Reading a nanobody interface on FabZ

A valine near the start of a helix lies at the heart of this site, flanked by other hydrophobic side chains and by loops rich in phenylalanine. It belongs to the target, the 3-hydroxyacyl-[acyl-carrier-protein] dehydratase FabZ from Alienimonas, and the binder is a 121-residue nanobody. All structures and outcomes here are computed predictions, not measurements.

Target sequence: MRFNLIDRVTAVRPGESITGVKALTRAEEYLGDHFPGFAVMPGVLMVESMVQASAWLLRITDDFSHANITLAEAKAVKFNSFITPGQTLNVTAEIHKRDGDRTTFKTSGSRDGVTCVSARLTLLCENRADRPGAPSDAAAKDASLRDWYRRAWAEVYAPNAR

Starting nanobody: QVQLQESGGGLEQPGGSLRLSCATSGVFVGLLDIGWYRQAPGKQRELVATFTRNGVKIYADFVEGRFTISRDNAKNTVYLQMNGLRPEDTAVYYCHALEYDESRGRFTDYWGQGTQVTVSS

Computed backbone of the complex, before any changes:
Amino acid sequence: MRFNLIDRVTAVRPGESITGVKALTRAEEYLGDHFPGFAVMPGVLMVESMVQASAWLLRITDDFSHANITLAEAKAVKFNSFITPGQTLNVTAEIHKRDGDRTTFKTSGSRDGVTCVSARLTLLCENRADRPGAPSDAAAKDASLRDWYRRAWAEVYAPNAR
Amino acid sequence: QVQLQESGGGLEQPGGSLRLSCATSGVFVGLLDIGWYRQAPGKQRELVATFTRNGVKIYADFVEGRFTISRDNAKNTVYLQMNGLRPEDTAVYYCHALEYDESRGRFTDYWGQGTQVTVSS
């Protein structure tokens, strides 16, 4: 899977927190193609950046044991500032609580030390094969996707990169 | 081609109610992250509420429980029920949809033309 909204993970503390970055409008994006109609990143995409960072934290924490990690709930969503093409969104997610398949996070995104977005997010971890009525190939597809994320981690984790 | 058509705006008194509709064509509404942004004169567009394709509702904190987003799959339509209206809710309200192309790993967004909501002071 391609990571549209987290370019690099710069720090991770399994079971606790993660920090990553999304650079808006990389060199080709100065052509103006990625955010038509606005000079700013849409708020729903700022939330999606925090979801993707939170999902990476869970994949690392749980040793890639779940194929699907999805947003189940978003609360206390605040948009404090805008972010524009040419800027970098710095995303932080911290585990607040875990309850079964659900994990709640305190999340934020900032640029140059200014908070742009914050939320409390709950993510659901699952494997498709565990759902009632799962197709006979669901377990194999789950395993393939989990393996794909394990390989993708090696490309996204760059703690010394600038 | 995804098309979005808003309706339901108008003039209301403080404390009043309006229901905005966004009729969607060109794609099943359940495959979109779809919702509402607003723009007051001289301000940038800001998120009001969105309904994700996974069924999660996201509200900006200024909504404070006054607005409810809903989706009717049979009518391919998303609604914003607006209660407890305030003068600061005065803005053009735009329907916005995100379509995620998994084969390319990219989002495409679509905008309606907007519907005016005016709350008298």

Numbering runs sequentially along each chain rather than following an antibody scheme. Replacements are always in the binder, and each variant is compared with its parent, the best design so far.

In the starting model, that valine, target V44, meets binder T50 and L98, and its backbone forms a hydrogen bond with binder Y37. In CDR2, V56 rests on target L71, A72 and E73, and I58 on target V77. Framework L47 and A60 cover target F79, while L98 and F107 of CDR3 reach target L45.

Is the T50M/R104Y/R106S variant predicted to bind more strongly or more weakly than the parent?

Result: Much more weakly, and the model cannot place it reliably. In the parent, T50 of CDR2 lies against target V44, while the two CDR3 arginines have no steady partner. The longer methionine may crowd the valine, but its effect cannot be separated from the others.

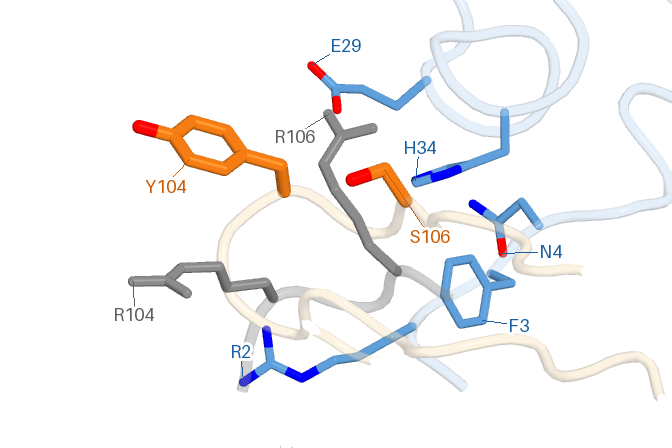
R104Y and R106S near target R2, F3, N4, E29 and H34, with old side chains gray, new ones orange and target residues blue. In every panel, a dashed line is a polar contact in that particular model; the text counts only contacts that most of the models share.

Does V56I/G105P/R106Y make the modelled association less stable?

Result: Yes, and the pose shifts. I56 keeps target L71 but loses A72 and E73, while P105 and Y106 in CDR3 only graze the target. Poorer seating on the strand is a plausible cause, though proline could also distort CDR3.

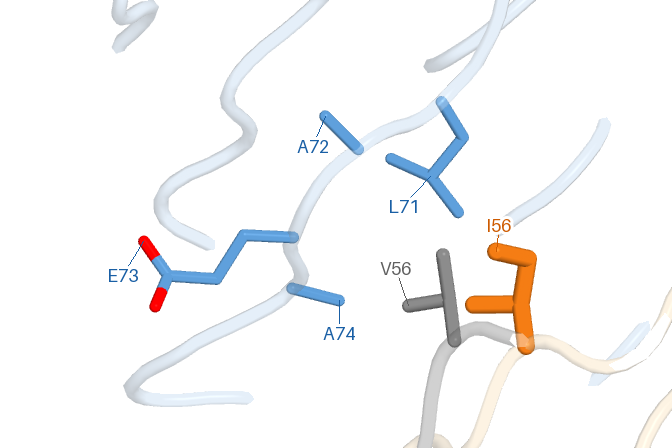
V56I beside target L71, A72, E73 and A74.

Do the predictions support taking L98K into affinity maturation?

Result: No, it seems to undermine binding severely. L98 sits on target V44 and L45, whereas lysine only brushes target G32 in a different pose. Burying a charge against hydrocarbon is costly, which probably explains the move.

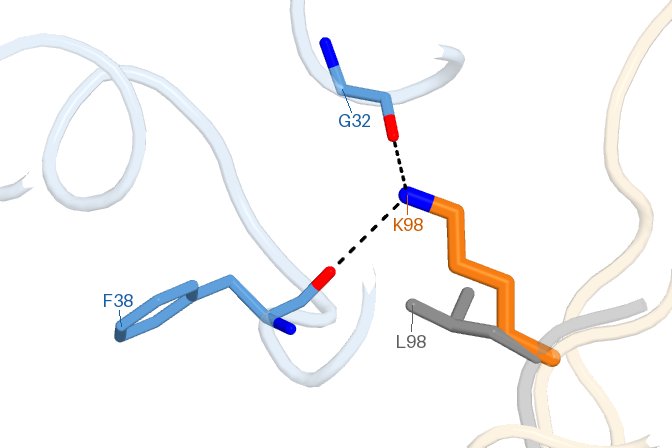
L98K with target G32 and F38, the old binder laid onto the new pose.

Is I58V expected to disrupt association with the target?

Result: Yes, badly, with no dependable pose remaining. I58 lies against target V77, and valine is just one methylene group smaller. So large a response suggests that this hydrophobic spot needs the full reach of isoleucine.

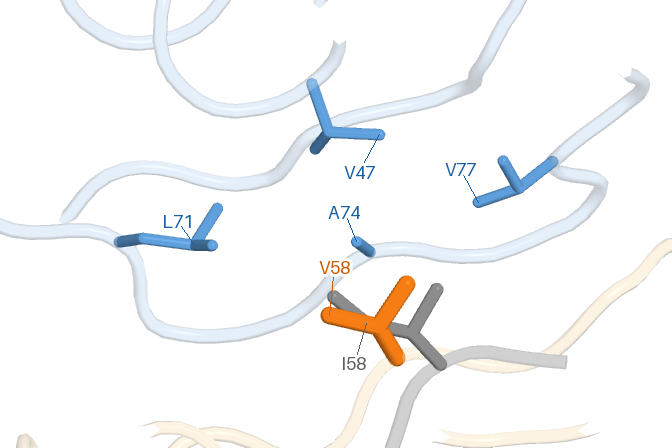
I58V among target V47, L71, A74 and V77.

How does R104W change predicted binding?

Result: It leaves binding about as it is. Neither arginine nor tryptophan finds a steady partner from this CDR3 position, so the big aromatic ring apparently has nothing to work on.

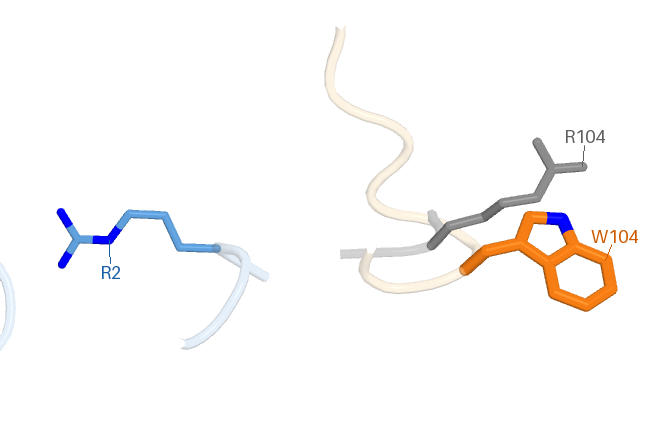
R104W with target R2.

Is the E102W variant a stronger or weaker binder in the model?

Result: Weaker. E102 in CDR3 lightly touches target R2, and tryptophan instead skims target M1. A lost attraction between opposite charges may matter, but such faint contacts do not settle the cause.

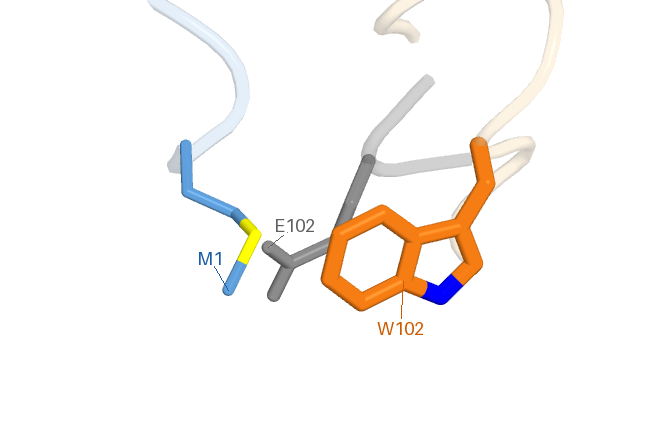
E102W near target M1, the old binder laid onto the new pose.

Does V56Y/G105E/D109Y lower the computed stability of the complex?

Result: Yes, greatly, and no trustworthy pose emerges. In the parent, G105 only skirts target R2 and N4, and D109 has no steady contact. Tyrosine may be too bulky for the place V56 occupies on the target strand, although either CDR3 replacement could share the blame.

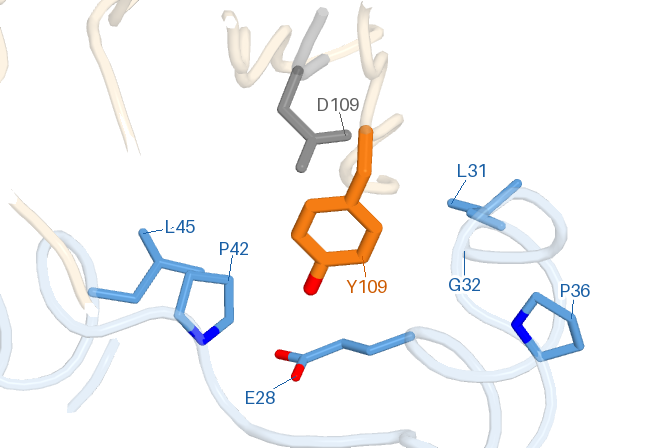
D109Y with target E28, L31, G32, P36, P42 and L45.

Going by the model, should I58L/Y100W/R104L go into affinity maturation?

Result: No, predicted binding falls sharply. L58 meets target V47 and A74 instead of V77. In CDR3, W100 settles on target F3 where tyrosine only grazed R2, and L104 stays free. Given the I58V result, the altered branching at 58 is the leading suspect, though it is not isolated.

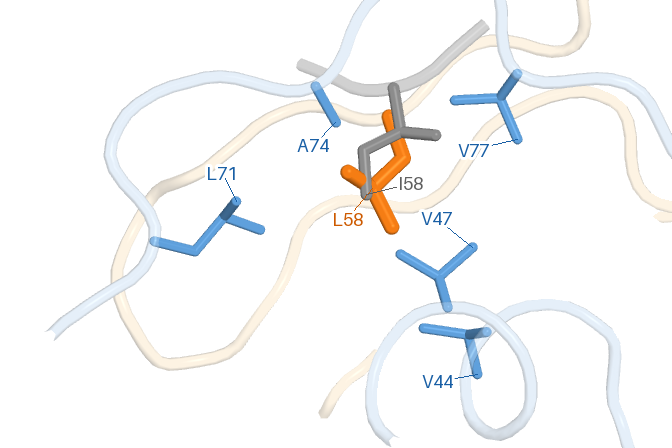
I58L among target V44, V47, L71, A74 and V77.

Does L98V/G105R disrupt the predicted association?

Result: Yes. The shorter V98 loses target L45 and only brushes P42 and V44, while R105 grazes target F3 and N4. The pose shifts, giving binder Y59 a backbone hydrogen bond with target V77 but pulling V56 off target A72. The gains apparently do not repay the looser hydrophobic center.

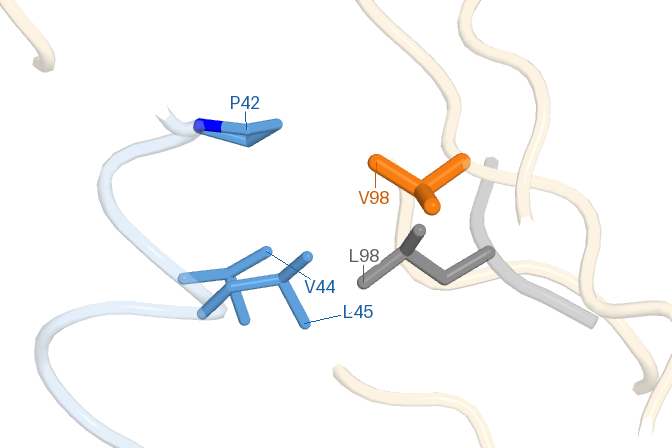
L98V beside target P42, V44 and L45.

Briefly, what does L98Y/D109L do to modelled binding?

Result: It erodes binding heavily. Y98 still lies on target V44 but loses L45, and L109 makes only a glancing contact with target Y30. Every replacement of L98 has given up L45, suggesting that leucine's shape matters, although D109L may contribute here.

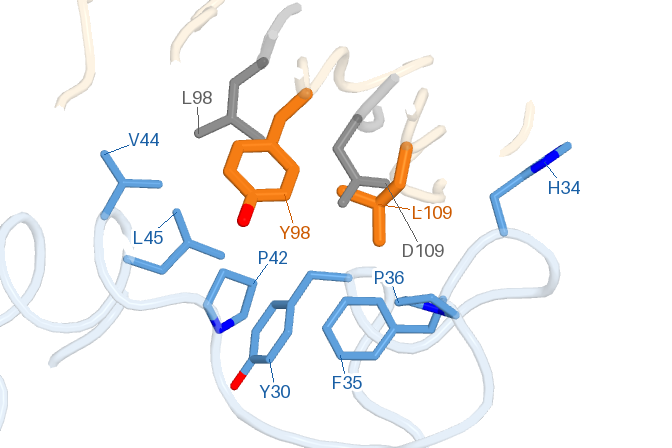
L98Y and D109L with target Y30, H34, F35, P36, P42, V44 and L45.

Is the V29P variant expected to bind more strongly or more weakly?

Result: More strongly, and it becomes the parent. Neither side chain at this CDR1 position has a steady target contact, yet the pose shifts. Binder L32 now meets target F3, binder D33 meets target V44, and binder Y37 forms a hydrogen bond with target H34, while T50 leaves V44. Proline restricts the backbone, so it may act indirectly by shaping the loop.

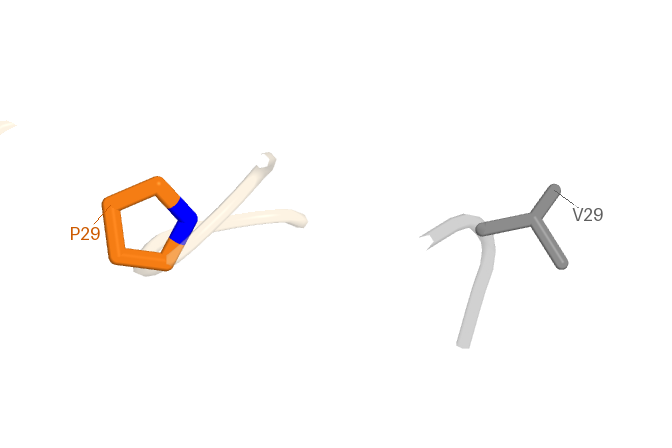
V29P, the old binder laid onto the new pose, with no target residue close enough to draw.

Does P29I/V56L make the modelled association less stable?

Result: Yes, far less stable. I29 has no steady partner, but binder L32 loses target F3, and binder Y37 loses its hydrogen bond to target H34 and its contact with F35. L56 holds only target L71, as I56 did. Both a relaxed CDR1 and a poorer strand fit are plausible causes.

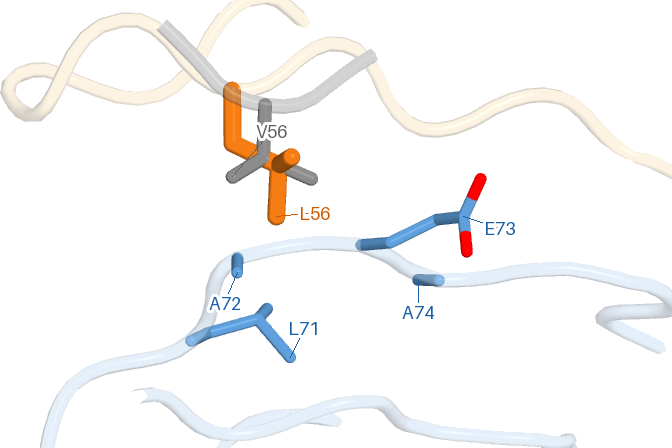
V56L beside target L71, A72, E73 and A74.

Is I58R a candidate for affinity maturation, judging by the prediction?

Result: No, it seems to undermine binding drastically, leaving the pose uncertain. A long, charged side chain replaces the isoleucine on target V77. With the valine and leucine variants, this suggests a spot selective for both shape and hydrophobicity.

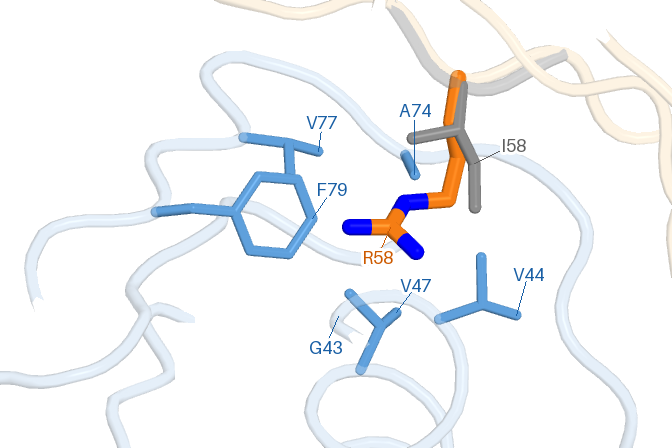
I58R with target G43, V44, V47, A74, V77 and F79, the variant laid onto the earlier design's pose.

Is N54D/Y59F predicted to disrupt association?

Result: No, association is essentially unaffected, and the parent stays. In CDR2, D54 gives up asparagine's light touch on target T70 and L71, and F59 brushes target V77 just as tyrosine did. Binder L32 and Y100 pick up target M1. Neither replaced side chain seems to have contributed much.

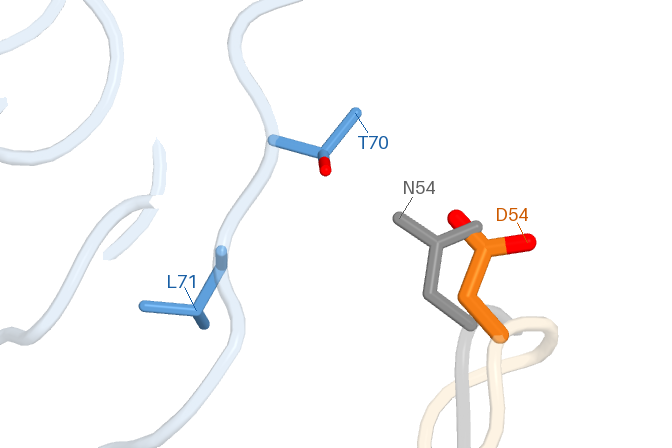
N54D near target T70 and L71.

How, in short, does Y100A/G105S/R106Y change computed binding?

Result: It erodes binding markedly. A100 still meets target F3, but with only a methyl group, and positions 105 and 106 trade a faint contact with target Y30 for one with F3. The pose shifts, taking binder L32 off target F3 and binder Y37 off target H34. The missing ring may have braced that arrangement, though three replacements leave the cause open.

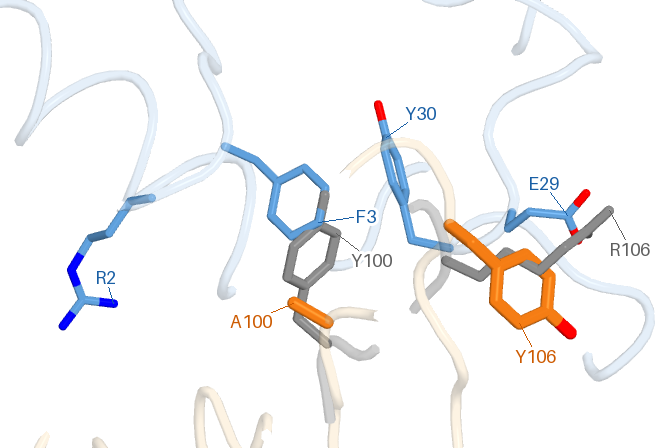
Y100A and R106Y with target R2, F3, E29 and Y30.

Is the L32V/N54Y variant a stronger or weaker predicted binder?

Result: Stronger, and both replacements pass into the new parent. V32 keeps the contact with target F3. Where asparagine only skimmed target T70 and L71, Y54 lies against both and forms a hydrogen bond with target E48. Binder R53 gains target F3 and binder R106 forms a salt bridge with target E29, although binder D61 loses its backbone hydrogen bond to target V77. Tyrosine's ring and hydroxyl seem well matched to this mixed surface, but neither replacement is tested alone.

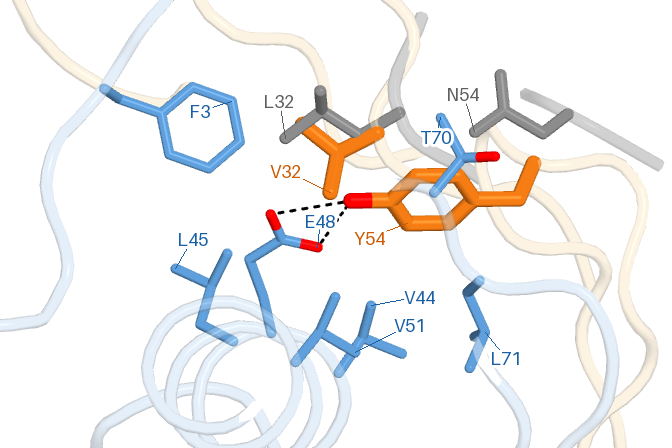
N54Y and L32V with target F3, V44, L45, E48, V51, T70 and L71.

Does D33G/Y100W/D109N make the modelled association less stable?

Result: No, it becomes more stable, and all three are kept. Binder G33 eases away from target V44, which binder T52 now reaches. W100 covers target M1 and F3 rather than R2 and F3. N109 exchanges aspartate's hydrogen bonds to target H34 for bonds to target D33 and the Y30 backbone, and binder W111 moves its hydrogen bond from the target H34 backbone to that of D33. Removing acids from beside a valine and a target aspartate plausibly helps, but credit cannot be divided. Y100W also appears in the unfavorable I58L variant, so its own value is uncertain.

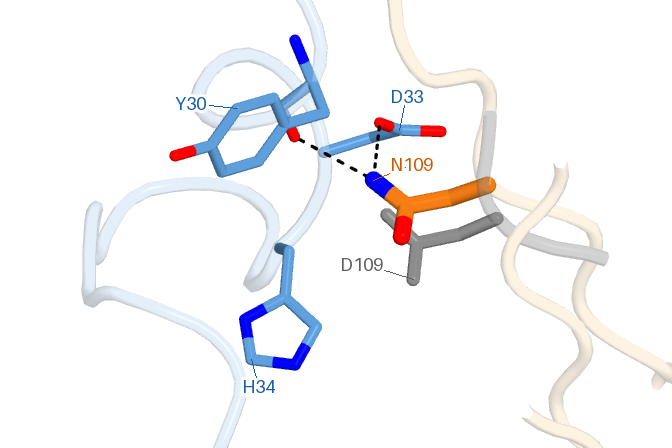
D109N beside target Y30, D33 and H34.

The best design overall carries V29P/L32V/D33G/N54Y/Y100W/D109N. Its interface is modelled with confidence, and its predicted binding is far better than the start's.

Final nanobody: QVQLQESGGGLEQPGGSLRLSCATSGVFPGLVGIGWYRQAPGKQRELVATFTRYGVKIYADFVEGRFTISRDNAKNTVYLQMNGLRPEDTAVYYCHALEWDESRGRFTNYWGQGTQVTVSS

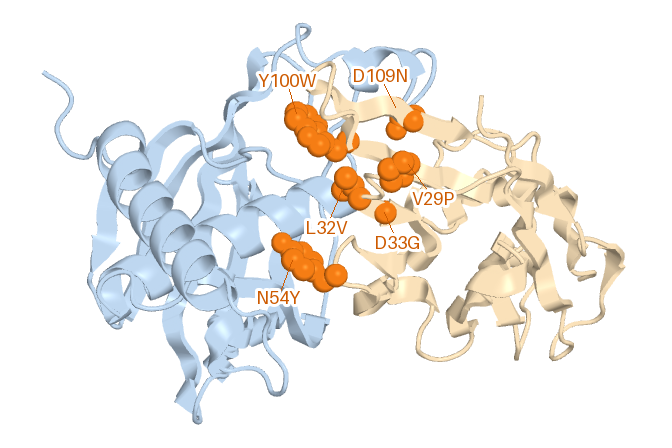
The whole final complex, with the target pale blue, the binder pale orange and side chains that differ from the start as orange spheres.

For this target, the predictions favor closely fitted aliphatic side chains at the center: binder L98 on target P42 and L45, I58 on target V47, V77 and F79, and V56 along the target strand from L71 to A74. Every variant altering one of these fares worse, although position 56 is never changed alone. Proline is favored at binder position 29, apparently for loop shape.

Around that center, the model favors designs with aromatic and matched polar groups: binder Y54 by target E48, T70 and L71, a large ring at 100 over target F3, a neutral amide at 109 by target D33, and glycine at 33 beside target V44. These preferences come from combined replacements. Binder R53 and R106 pair with target E48 and E29, while framework Y37 and W111 engage target H34 and F35. The predictions argue against putting charge at 58 or 98, against resizing the central side chains, and against adding bulk at 102 or 104, where tryptophan finds no firm partner.